# Side-chain substitutions in a minibinder against a Clostridium perfringens DUF2513 protein

A surface built largely from loops, with carboxylates lying among hydrophobic side chains, poses a chemical problem: a binder must cover the nonpolar groups without stripping water from charges it cannot satisfy. The site examined here, on a DUF2513 domain-containing protein from Clostridium perfringens, was of this kind.

The target sequence was: MRLNLEIIRSIMLSVEENLSINELGNIDPLFPDDIVEYPELKTYPKNEVIFYIKKLIEFNLLVKGKKYINSDCPTVIGITEKGYIFIDKINSNDKWSKFKSYLKKAGTFTFETFIQVAISSMINS

The starting binder, a helical design of 65 residues, was: NSLASLSPAERERYEFLVRKARKYLYYLQQGQPAEAEVYREQFRALQEIDPETARELEEQARRLQ

The predicted pose of the binder on its target:
Amino acid sequence: MRLNLEIIRSIMLSVEENLSINELGNIDPLFPDDIVEYPELKTYPKNEVIFYIKKLIEFNLLVKGKKYINSDCPTVIGITEKGYIFIDKINSNDKWSKFKSYLKKAGTFTFETFIQVAISSMINS
Amino acid sequence: NSLASLSPAERERYEFLVRKARKYLYYLQQGQPAEAEVYREQFRALQEIDPETARELEEQARRLQ
């Protein structure tokens, strides 16, 4: 299966845009059913968006919430430190193009390698 | 009676009610009734137009506990 890097970027940016705190001071969780319908995500296959949400949780870019009925994907209640560092590297078209060029020179497109490249400059800086 | 007979606007509203009903049940399951209250009317609306789906969602919420 080929990684779709544009879906990954769009999830992180959309989650950042939509996370909020309610009037009781609690995080309003983002529900998978809503996330797949976000404007930047609704053109992608829903099962692929769900797959990448789960991967971003597994690799510690998103904070998982509780299980959601009729879904094996948890809610999303936050972005991790690594998640914000990733967003900072890709939050403009110029940065995104540079990041993709770096990945192509590295020659590997596994999800694990993609994430390790993103977080490696935090370790080295 | 099938969902295929709904107009695009009716289908969109039905799916909206289903999403809100799932949020109602989610917050009740988490012990957060104040948050659930926001969605109570949408859950009741779903119960009126599709009681079988509302019942299925309630059963699924119980099973996740």
């Amino acid at each position: 299966m080929r990684l779709n890097l544009e879906i990954i970027r769009s999830i992180m940016l959309s989650v950042e845009e939509n996370l909020s705190i309610n009037e009781l001071g609690n995080i309003d969780p983002l529900f998978p059913d809503d996330i797949v319908e976000y404007p930047e995500l609704k053109t992608y296959p829903k099962n692929e968006v769900i797959f990448y949400i789960k991967k971003l949780i597994e690799f510690n870019l998103l904070v998982k919430g509780k299980k959601y009925i009729n879904s094996d994907c948890p809610t999303v209640i936050g972005i991790t430190e690594k998640g914000y560092i990733f967003i900072d590297k890709i939050n403009s078209n110029d940065k995104w193009s540079k990041f993709k060029s770096y990945l192509k020179k590295a020659g590997t497109f596994t999800f694990e390698t993609f994430i390790q490249v993103a977080i490696s400059s935090m370790i080295n800086s | 009676n099938s969902l295929a007979s709904l107009s695009p606007a009716e289908r969109e509203r039905y799916e909206f009610l289903v999403r809100k009903a799932r949020k109602y049940l989610y917050y009740l399951q988490q012990g957060q009734p104040a948050e659930a209250e926001v969605y109570r009317e949408q859950f009741r609306a779903l119960q009126e137009i599709d009681p079988e789906t509302a019942r299925e969602l309630e059963e699924q919420a119980r099973r996740l506990q």

All structures and binding outcomes came from computation, not experiment. Each mutant was compared with the parent sequence, meaning the best design up to that point. Residues belong to the binder unless assigned to the target.

## Tyr22, Asp35 and Pro61

Introduced into the starting binder, tyrosine in place of Arg22, aspartate in place of Glu35 and proline in place of Ala61 produced a predicted loss in binding. Neither design could be placed reliably on the target, so contacts offered no explanation, although proline may have disturbed the third helix.

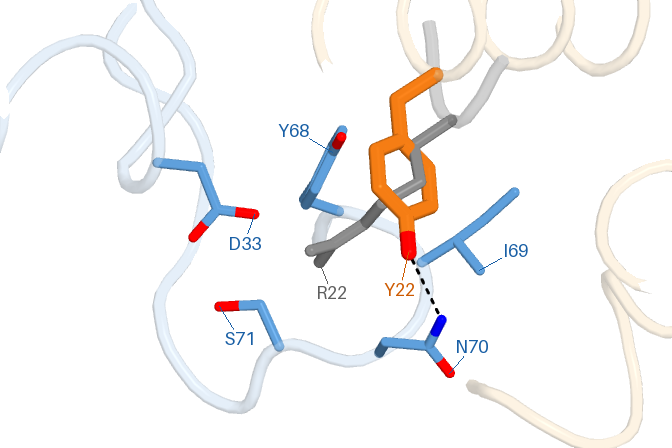
Tyrosine in place of Arg22 near target Asp33, Tyr68 and Ile69, with the old side chain gray, the new one orange and target residues blue. Here and below, any dashes link polar atoms that lie close in one sampled model; only those that persist from model to model count as bonds in the text.

## Arg23, Lys26 and Met34

With arginine in place of Lys23, lysine in place of Tyr26 and methionine in place of Ala34, binding was expected to decrease. There was again no dependable complex to interpret, and the starting sequence remained the parent.

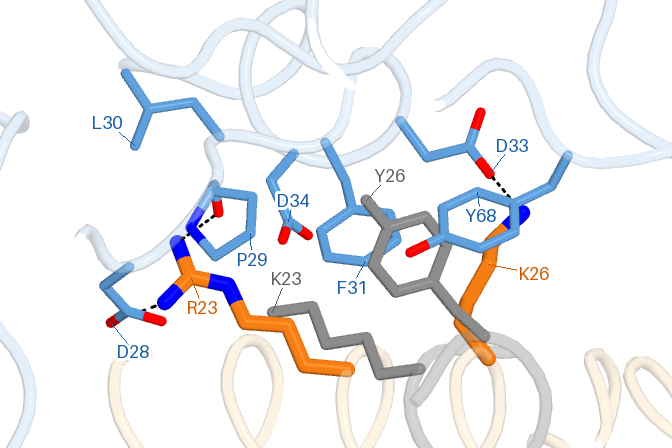
Lysine in place of Tyr26 and arginine in place of Lys23, near target Asp28, Phe31 and Tyr68.

## Arg15, Tyr19 and Leu23

Arginine in place of Glu15, tyrosine in place of Arg19 and leucine in place of Lys23 sent predicted binding sharply up. A defined complex emerged, with all three on one face of the first helix. Arg15 lay against target Glu37 and Tyr38. Tyr19 hydrogen-bonded to the backbone of target Pro29 and rested on target Leu30, Phe31 and Asp34, while Leu23 covered target Asp28, Pro29 and Phe31.

A ring and an aliphatic side chain plausibly suited the nonpolar middle of this loop better than two charged residues, although no substitution was tested alone. This mutant became the parent sequence.

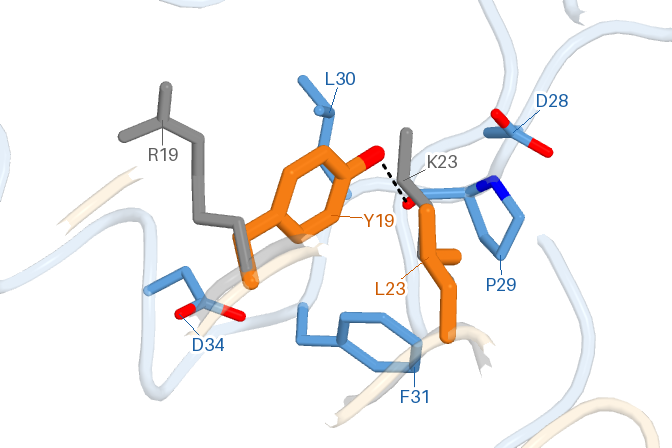
Tyrosine in place of Arg19 and leucine in place of Lys23 near target Pro29, Leu30 and Phe31, with the old binder overlaid on the new pose.

## Glu9 and Ala64

Per the model, binding moved upward with glutamate in place of Ala9 and alanine in place of Leu64. Position 9 made no persistent contact in either form. In the third helix, Ala64 settled against target Tyr68, whereas leucine had found no steady partner, so the smaller side chain perhaps allowed a closer approach. Both substitutions were carried forward.

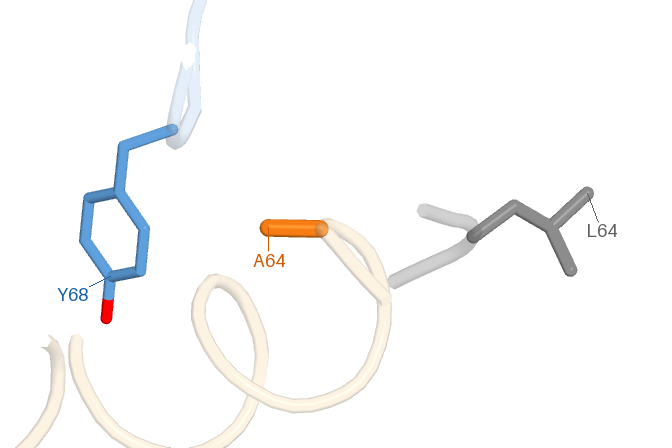
Alanine in place of Leu64 beside target Tyr68, with the old binder overlaid on the new pose.

## Val26 and Phe27

In the parent sequence, valine in place of Tyr26 and phenylalanine in place of Tyr27 produced a large predicted loss. Val26 still met target Phe31 and Tyr68 but no longer reached target Pro29. Phe27, lacking a hydroxyl, gave up the hydrogen bond to target Asp28. Arg22 and Gln29 also left target Tyr68, and a new salt bridge from Lys20 to target Asp28 apparently could not compensate.

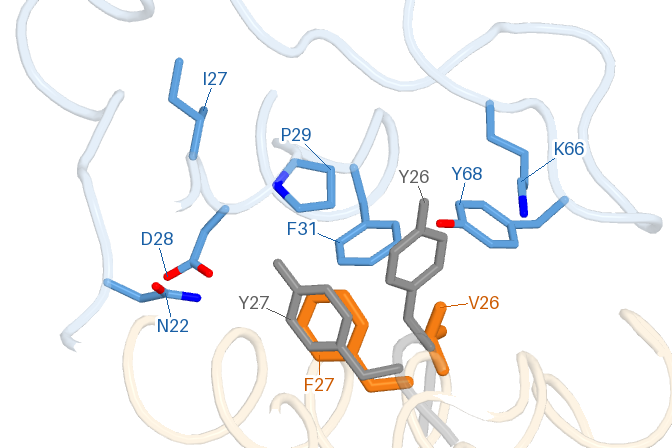
Valine in place of Tyr26 and phenylalanine in place of Tyr27, near target Asp28, Pro29, Phe31 and Tyr68.

## Asp26 and Leu39

Once aspartate stood in place of Tyr26 and leucine in place of Tyr39, binding was expected to fall steeply. Asp26 gained a hydrogen bond to target Tyr68 but lost target Pro29, and its charge was probably ill suited to the aromatic surroundings. In the second helix, Leu39 retained neither the hydrogen bond nor the packing that tyrosine had offered target Asp28.

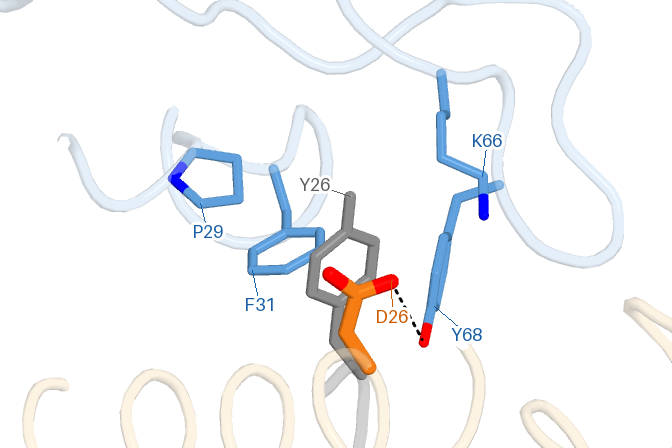
Aspartate in place of Tyr26, near target Pro29, Phe31 and Tyr68.

## Phe19 and Trp39

Phenylalanine in place of Tyr19 and tryptophan in place of Tyr39 took predicted binding far down. Phe19 preserved the ring's packing but could not hydrogen-bond to the backbone of target Pro29. Trp39 only grazed target Asp28, and Ala64 left target Tyr68. Since both positions stayed aromatic, the result suggested that one or both hydroxyls mattered.

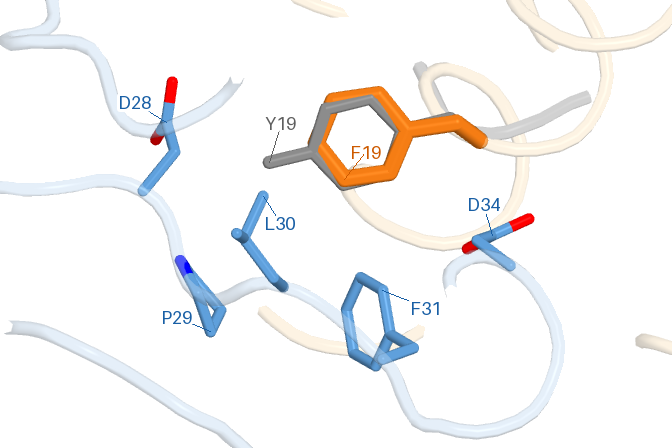
Phenylalanine in place of Tyr19, near target Pro29, Leu30, Phe31 and Asp34.

## Glu22, Arg35 and Leu64

Modelled binding moved strongly downward with glutamate in place of Arg22, arginine in place of Glu35 and leucine in place of Ala64. In the parent, Arg22 lay on target Phe31 and Tyr68 and formed a salt bridge with target Asp34, while Glu35 engaged target Leu24 and Asn26. The mutant had no reliable placement, so repulsion between Glu22 and target Asp34 was only one possible cause.

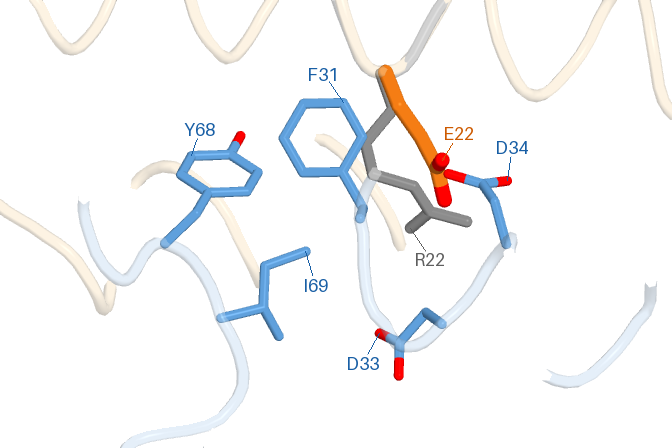
Glutamate in place of Arg22 near target Phe31, Asp34 and Tyr68, with the mutant overlaid on the parent's pose.

## Lys25 and Lys35

Introduced together, lysine in place of Leu25 and lysine in place of Glu35 produced essentially no change in predicted binding. Position 25 merely brushed target Tyr68 in either form. Lys35 lost the hydrogen bond to target Asn26 and loosened from target Leu24, while Gln60 gained a hydrogen bond to target Asp33. The Glu35 contacts therefore seemed dispensable or replaceable. The parent sequence was retained.

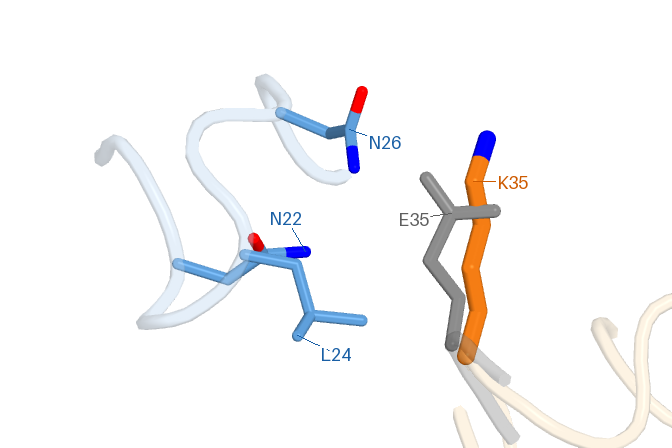
Lysine in place of Glu35, near target Asn22, Leu24 and Asn26.

## Asn19 and Leu22

With asparagine in place of Tyr19 and leucine in place of Arg22, binding was expected to decrease greatly. The binder shifted, and Asn19 traded the bond to target Pro29 for hydrogen bonds to target Asp33, Asp34 and Asn70. Leu22 lay against target Tyr68, Ile69 and Asn70, leaving Arg15 to pair with target Asp34. Leu23 lost target Asp28 and Tyr26 lost target Pro29, suggesting that the new polar contacts were a poor exchange for the original fit.

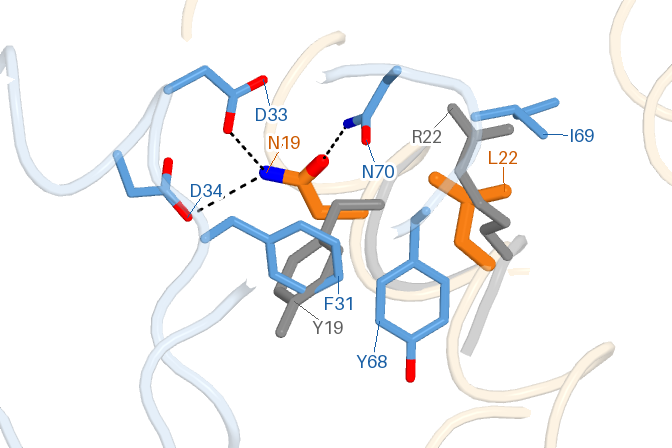
Asparagine in place of Tyr19 and leucine in place of Arg22 near target Phe31, Asp34 and Asn70, with the old binder overlaid on the new pose.

## Arg19 and Tyr35

Arginine in place of Tyr19 and tyrosine in place of Glu35 brought computed binding sharply down. Tyr35 maintained the contacts with target Leu24 and Asn26, but Arg19 kept only target Asp34, abandoning target Pro29, Leu30 and Phe31. Position 19 was thus the likelier cause, despite the apparent appeal of a cation near an acidic residue.

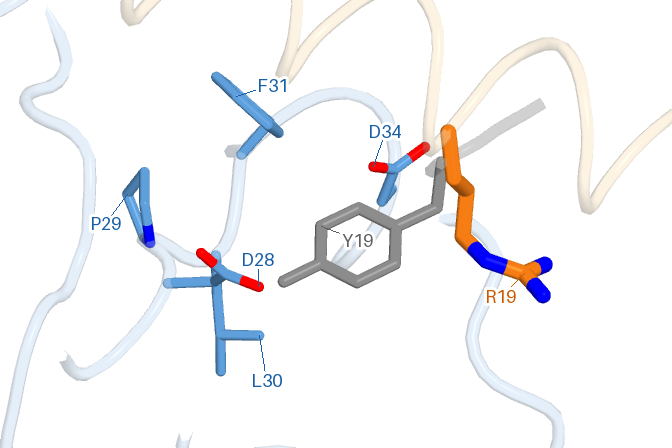
Arginine in place of Tyr19, near target Pro29, Phe31 and Asp34.

## Arg23, Gln27 and His39

Per the model, binding dropped far below the parent's with arginine in place of Leu23, glutamine in place of Tyr27 and histidine in place of Tyr39. All three original residues had contacted target Asp28, the tyrosines through hydrogen bonds. No trustworthy complex remained, so the individual effects could not be read from contacts.

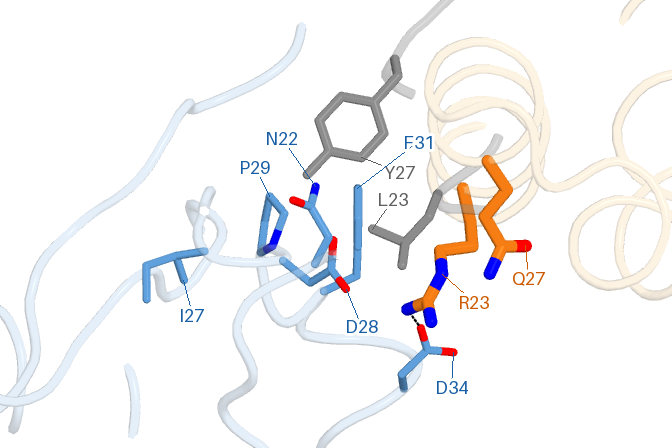
Arginine in place of Leu23 and glutamine in place of Tyr27, near target Asp28, Pro29 and Phe31.

## Asn22, Trp23 and His27

Placed in the parent sequence, asparagine in place of Arg22, tryptophan in place of Leu23 and histidine in place of Tyr27 produced a large predicted loss. The binding orientation became uncertain. Asparagine could not reproduce the salt bridge to target Asp34, and tryptophan may have been too bulky for leucine's position against target Pro29 and Phe31.

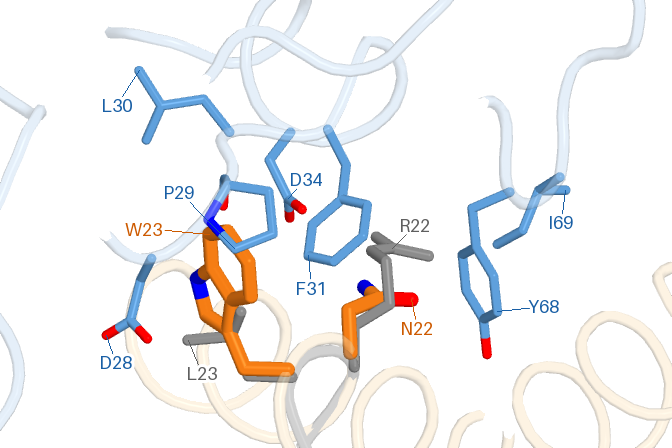
Tryptophan in place of Leu23 and asparagine in place of Arg22 near target Pro29, Phe31 and Asp34, with the mutant overlaid on the parent's pose.

## Gly12 and Leu38

Once glycine stood in place of Glu12 and leucine in place of Val38, binding was expected to increase. Valine had reached only target Glu23, whereas the longer leucine spanned target Asn22, Glu23 and Leu24, plausibly improving the fit of the second helix. Gly12 relinquished a marginal contact with target Pro39, against which Arg15 now rested. Both substitutions entered the parent sequence.

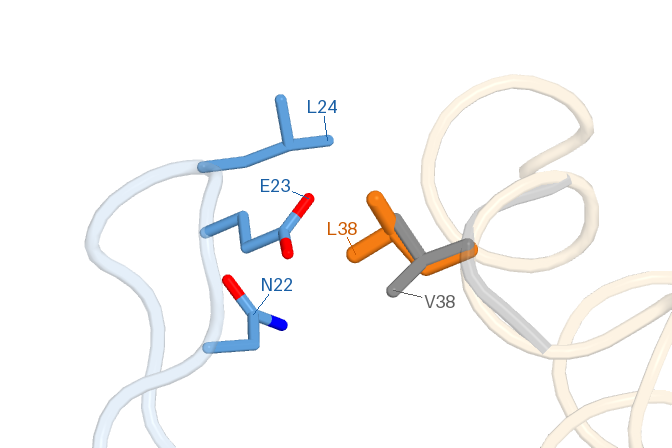
Leucine in place of Val38, near target Asn22, Glu23 and Leu24.

## Arg19 and Ile23

Arginine in place of Tyr19 and isoleucine in place of Leu23 drove predicted binding far down. Arg19 lost the backbone hydrogen bond and only skimmed target Phe31 and Asp34, while the β-branched Ile23 missed target Pro29. Arg15 also left target Glu37 and Pro39. New hydrogen bonds from Tyr26 to target Lys66 and from Tyr27 to target Asn22 were evidently insufficient.

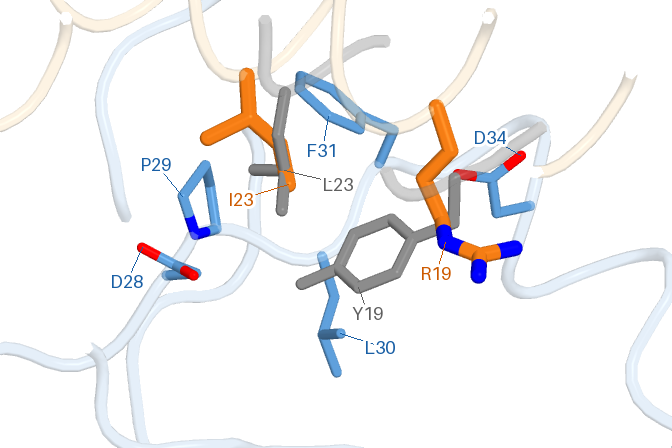
Arginine in place of Tyr19 and isoleucine in place of Leu23, near target Pro29, Phe31 and Asp34.

## Glu15, Arg19 and Glu38

Modelled binding moved steeply downward with glutamate in place of Arg15, arginine in place of Tyr19 and glutamate in place of Leu38. Glu15 lost target Glu37 and Pro39, although the change removed a positive charge near target Lys42. Arg19 retained only target Asp34. Glu38 hydrogen-bonded to the backbone of target Glu23, but sacrificed leucine's broader packing and brought two carboxylates together, probably at a cost.

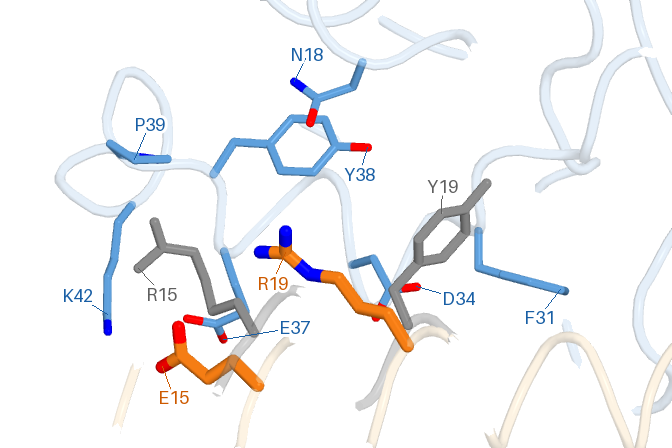
Arginine in place of Tyr19 and glutamate in place of Arg15, near target Asp34, Glu37 and Lys42.

## Asp22, Tyr25 and Leu35

Introduced into the parent, aspartate in place of Arg22, tyrosine in place of Leu25 and leucine in place of Glu35 produced a large loss in computed binding. No reliable geometry was available to explain it. Because positions 25 and 35 had tolerated lysine, suspicion fell on Asp22, which replaced the salt-bridge partner of target Asp34 with a like charge.

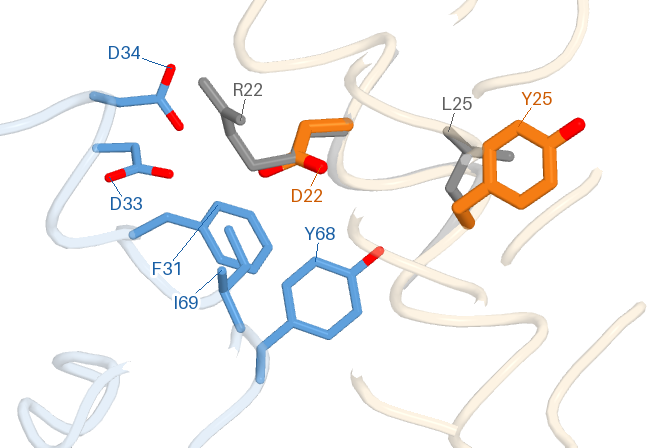
Aspartate in place of Arg22 and tyrosine in place of Leu25 near target Asp34 and Tyr68, with the mutant overlaid on the parent's pose.

## Phe23 and Arg60

With phenylalanine in place of Leu23 and arginine in place of Gln60, binding was expected to decrease markedly. Local contacts did not explain this: Phe23 still met target Asp28, Pro29 and Phe31, and Arg60 still met target Ile69. Elsewhere, Arg15 left target Glu37 and Pro39 while Tyr26 and Gln30 packed against target Lys66, so the larger ring may have tilted the first helix.

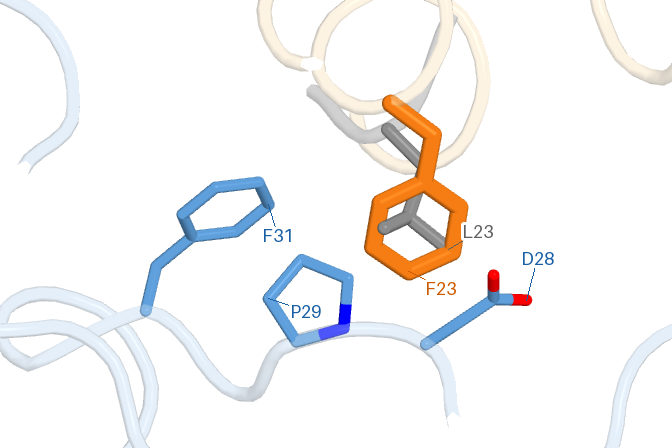
Phenylalanine in place of Leu23, near target Asp28, Pro29 and Phe31.

## The resulting design and the preferences of the site

The best design was the mutant that added Gly12 and Leu38 to the previously retained Glu9, Arg15, Tyr19, Leu23 and Ala64. It was predicted to bind far better than the starting binder.

Its sequence was: NSLASLSPEERGRYRFLVYKARLYLYYLQQGQPAEAELYREQFRALQEIDPETARELEEQARRAQ

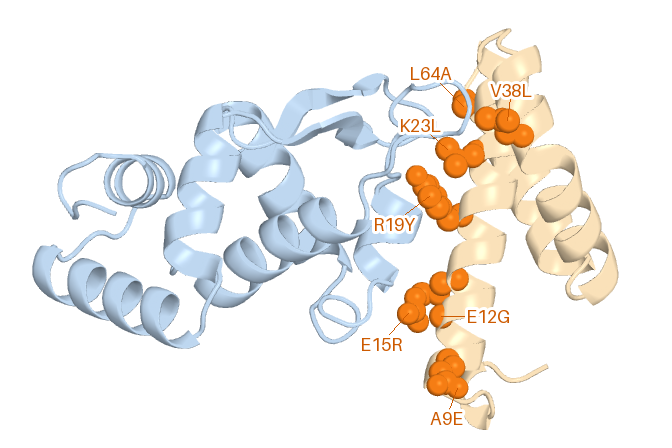
The final complex, with the target pale blue, the binder pale orange and side chains that differ from the start as orange spheres.

Because substitutions always came in groups, preferences at single positions remained inferences. The predictions favored a first helix that covered the target loop from Asp28 to Phe31 while satisfying nearby polar groups. This meant tyrosine at 19 for packing and a backbone hydrogen bond, arginine at 22 to pair with target Asp34, a moderately sized leucine at 23, and tyrosine at 26 to span target Pro29, Phe31 and Tyr68. Tyrosines at 27 and 39 supplied hydroxyls to target Asp28. At the margins, the favored design carried arginine at 15, leucine at 38 and a small residue at 64, while positions 25 and 35 appeared more permissive.

The predictions argued against removing the hydroxyls at 19, 27 and 39, shortening residue 26, enlarging or rebranching Leu23, and placing arginine at 19 or an acid at 22. Overall, they favored closely fitting nonpolar surfaces combined with well-placed hydrogen-bond donors over polar contacts gained at the expense of that fit.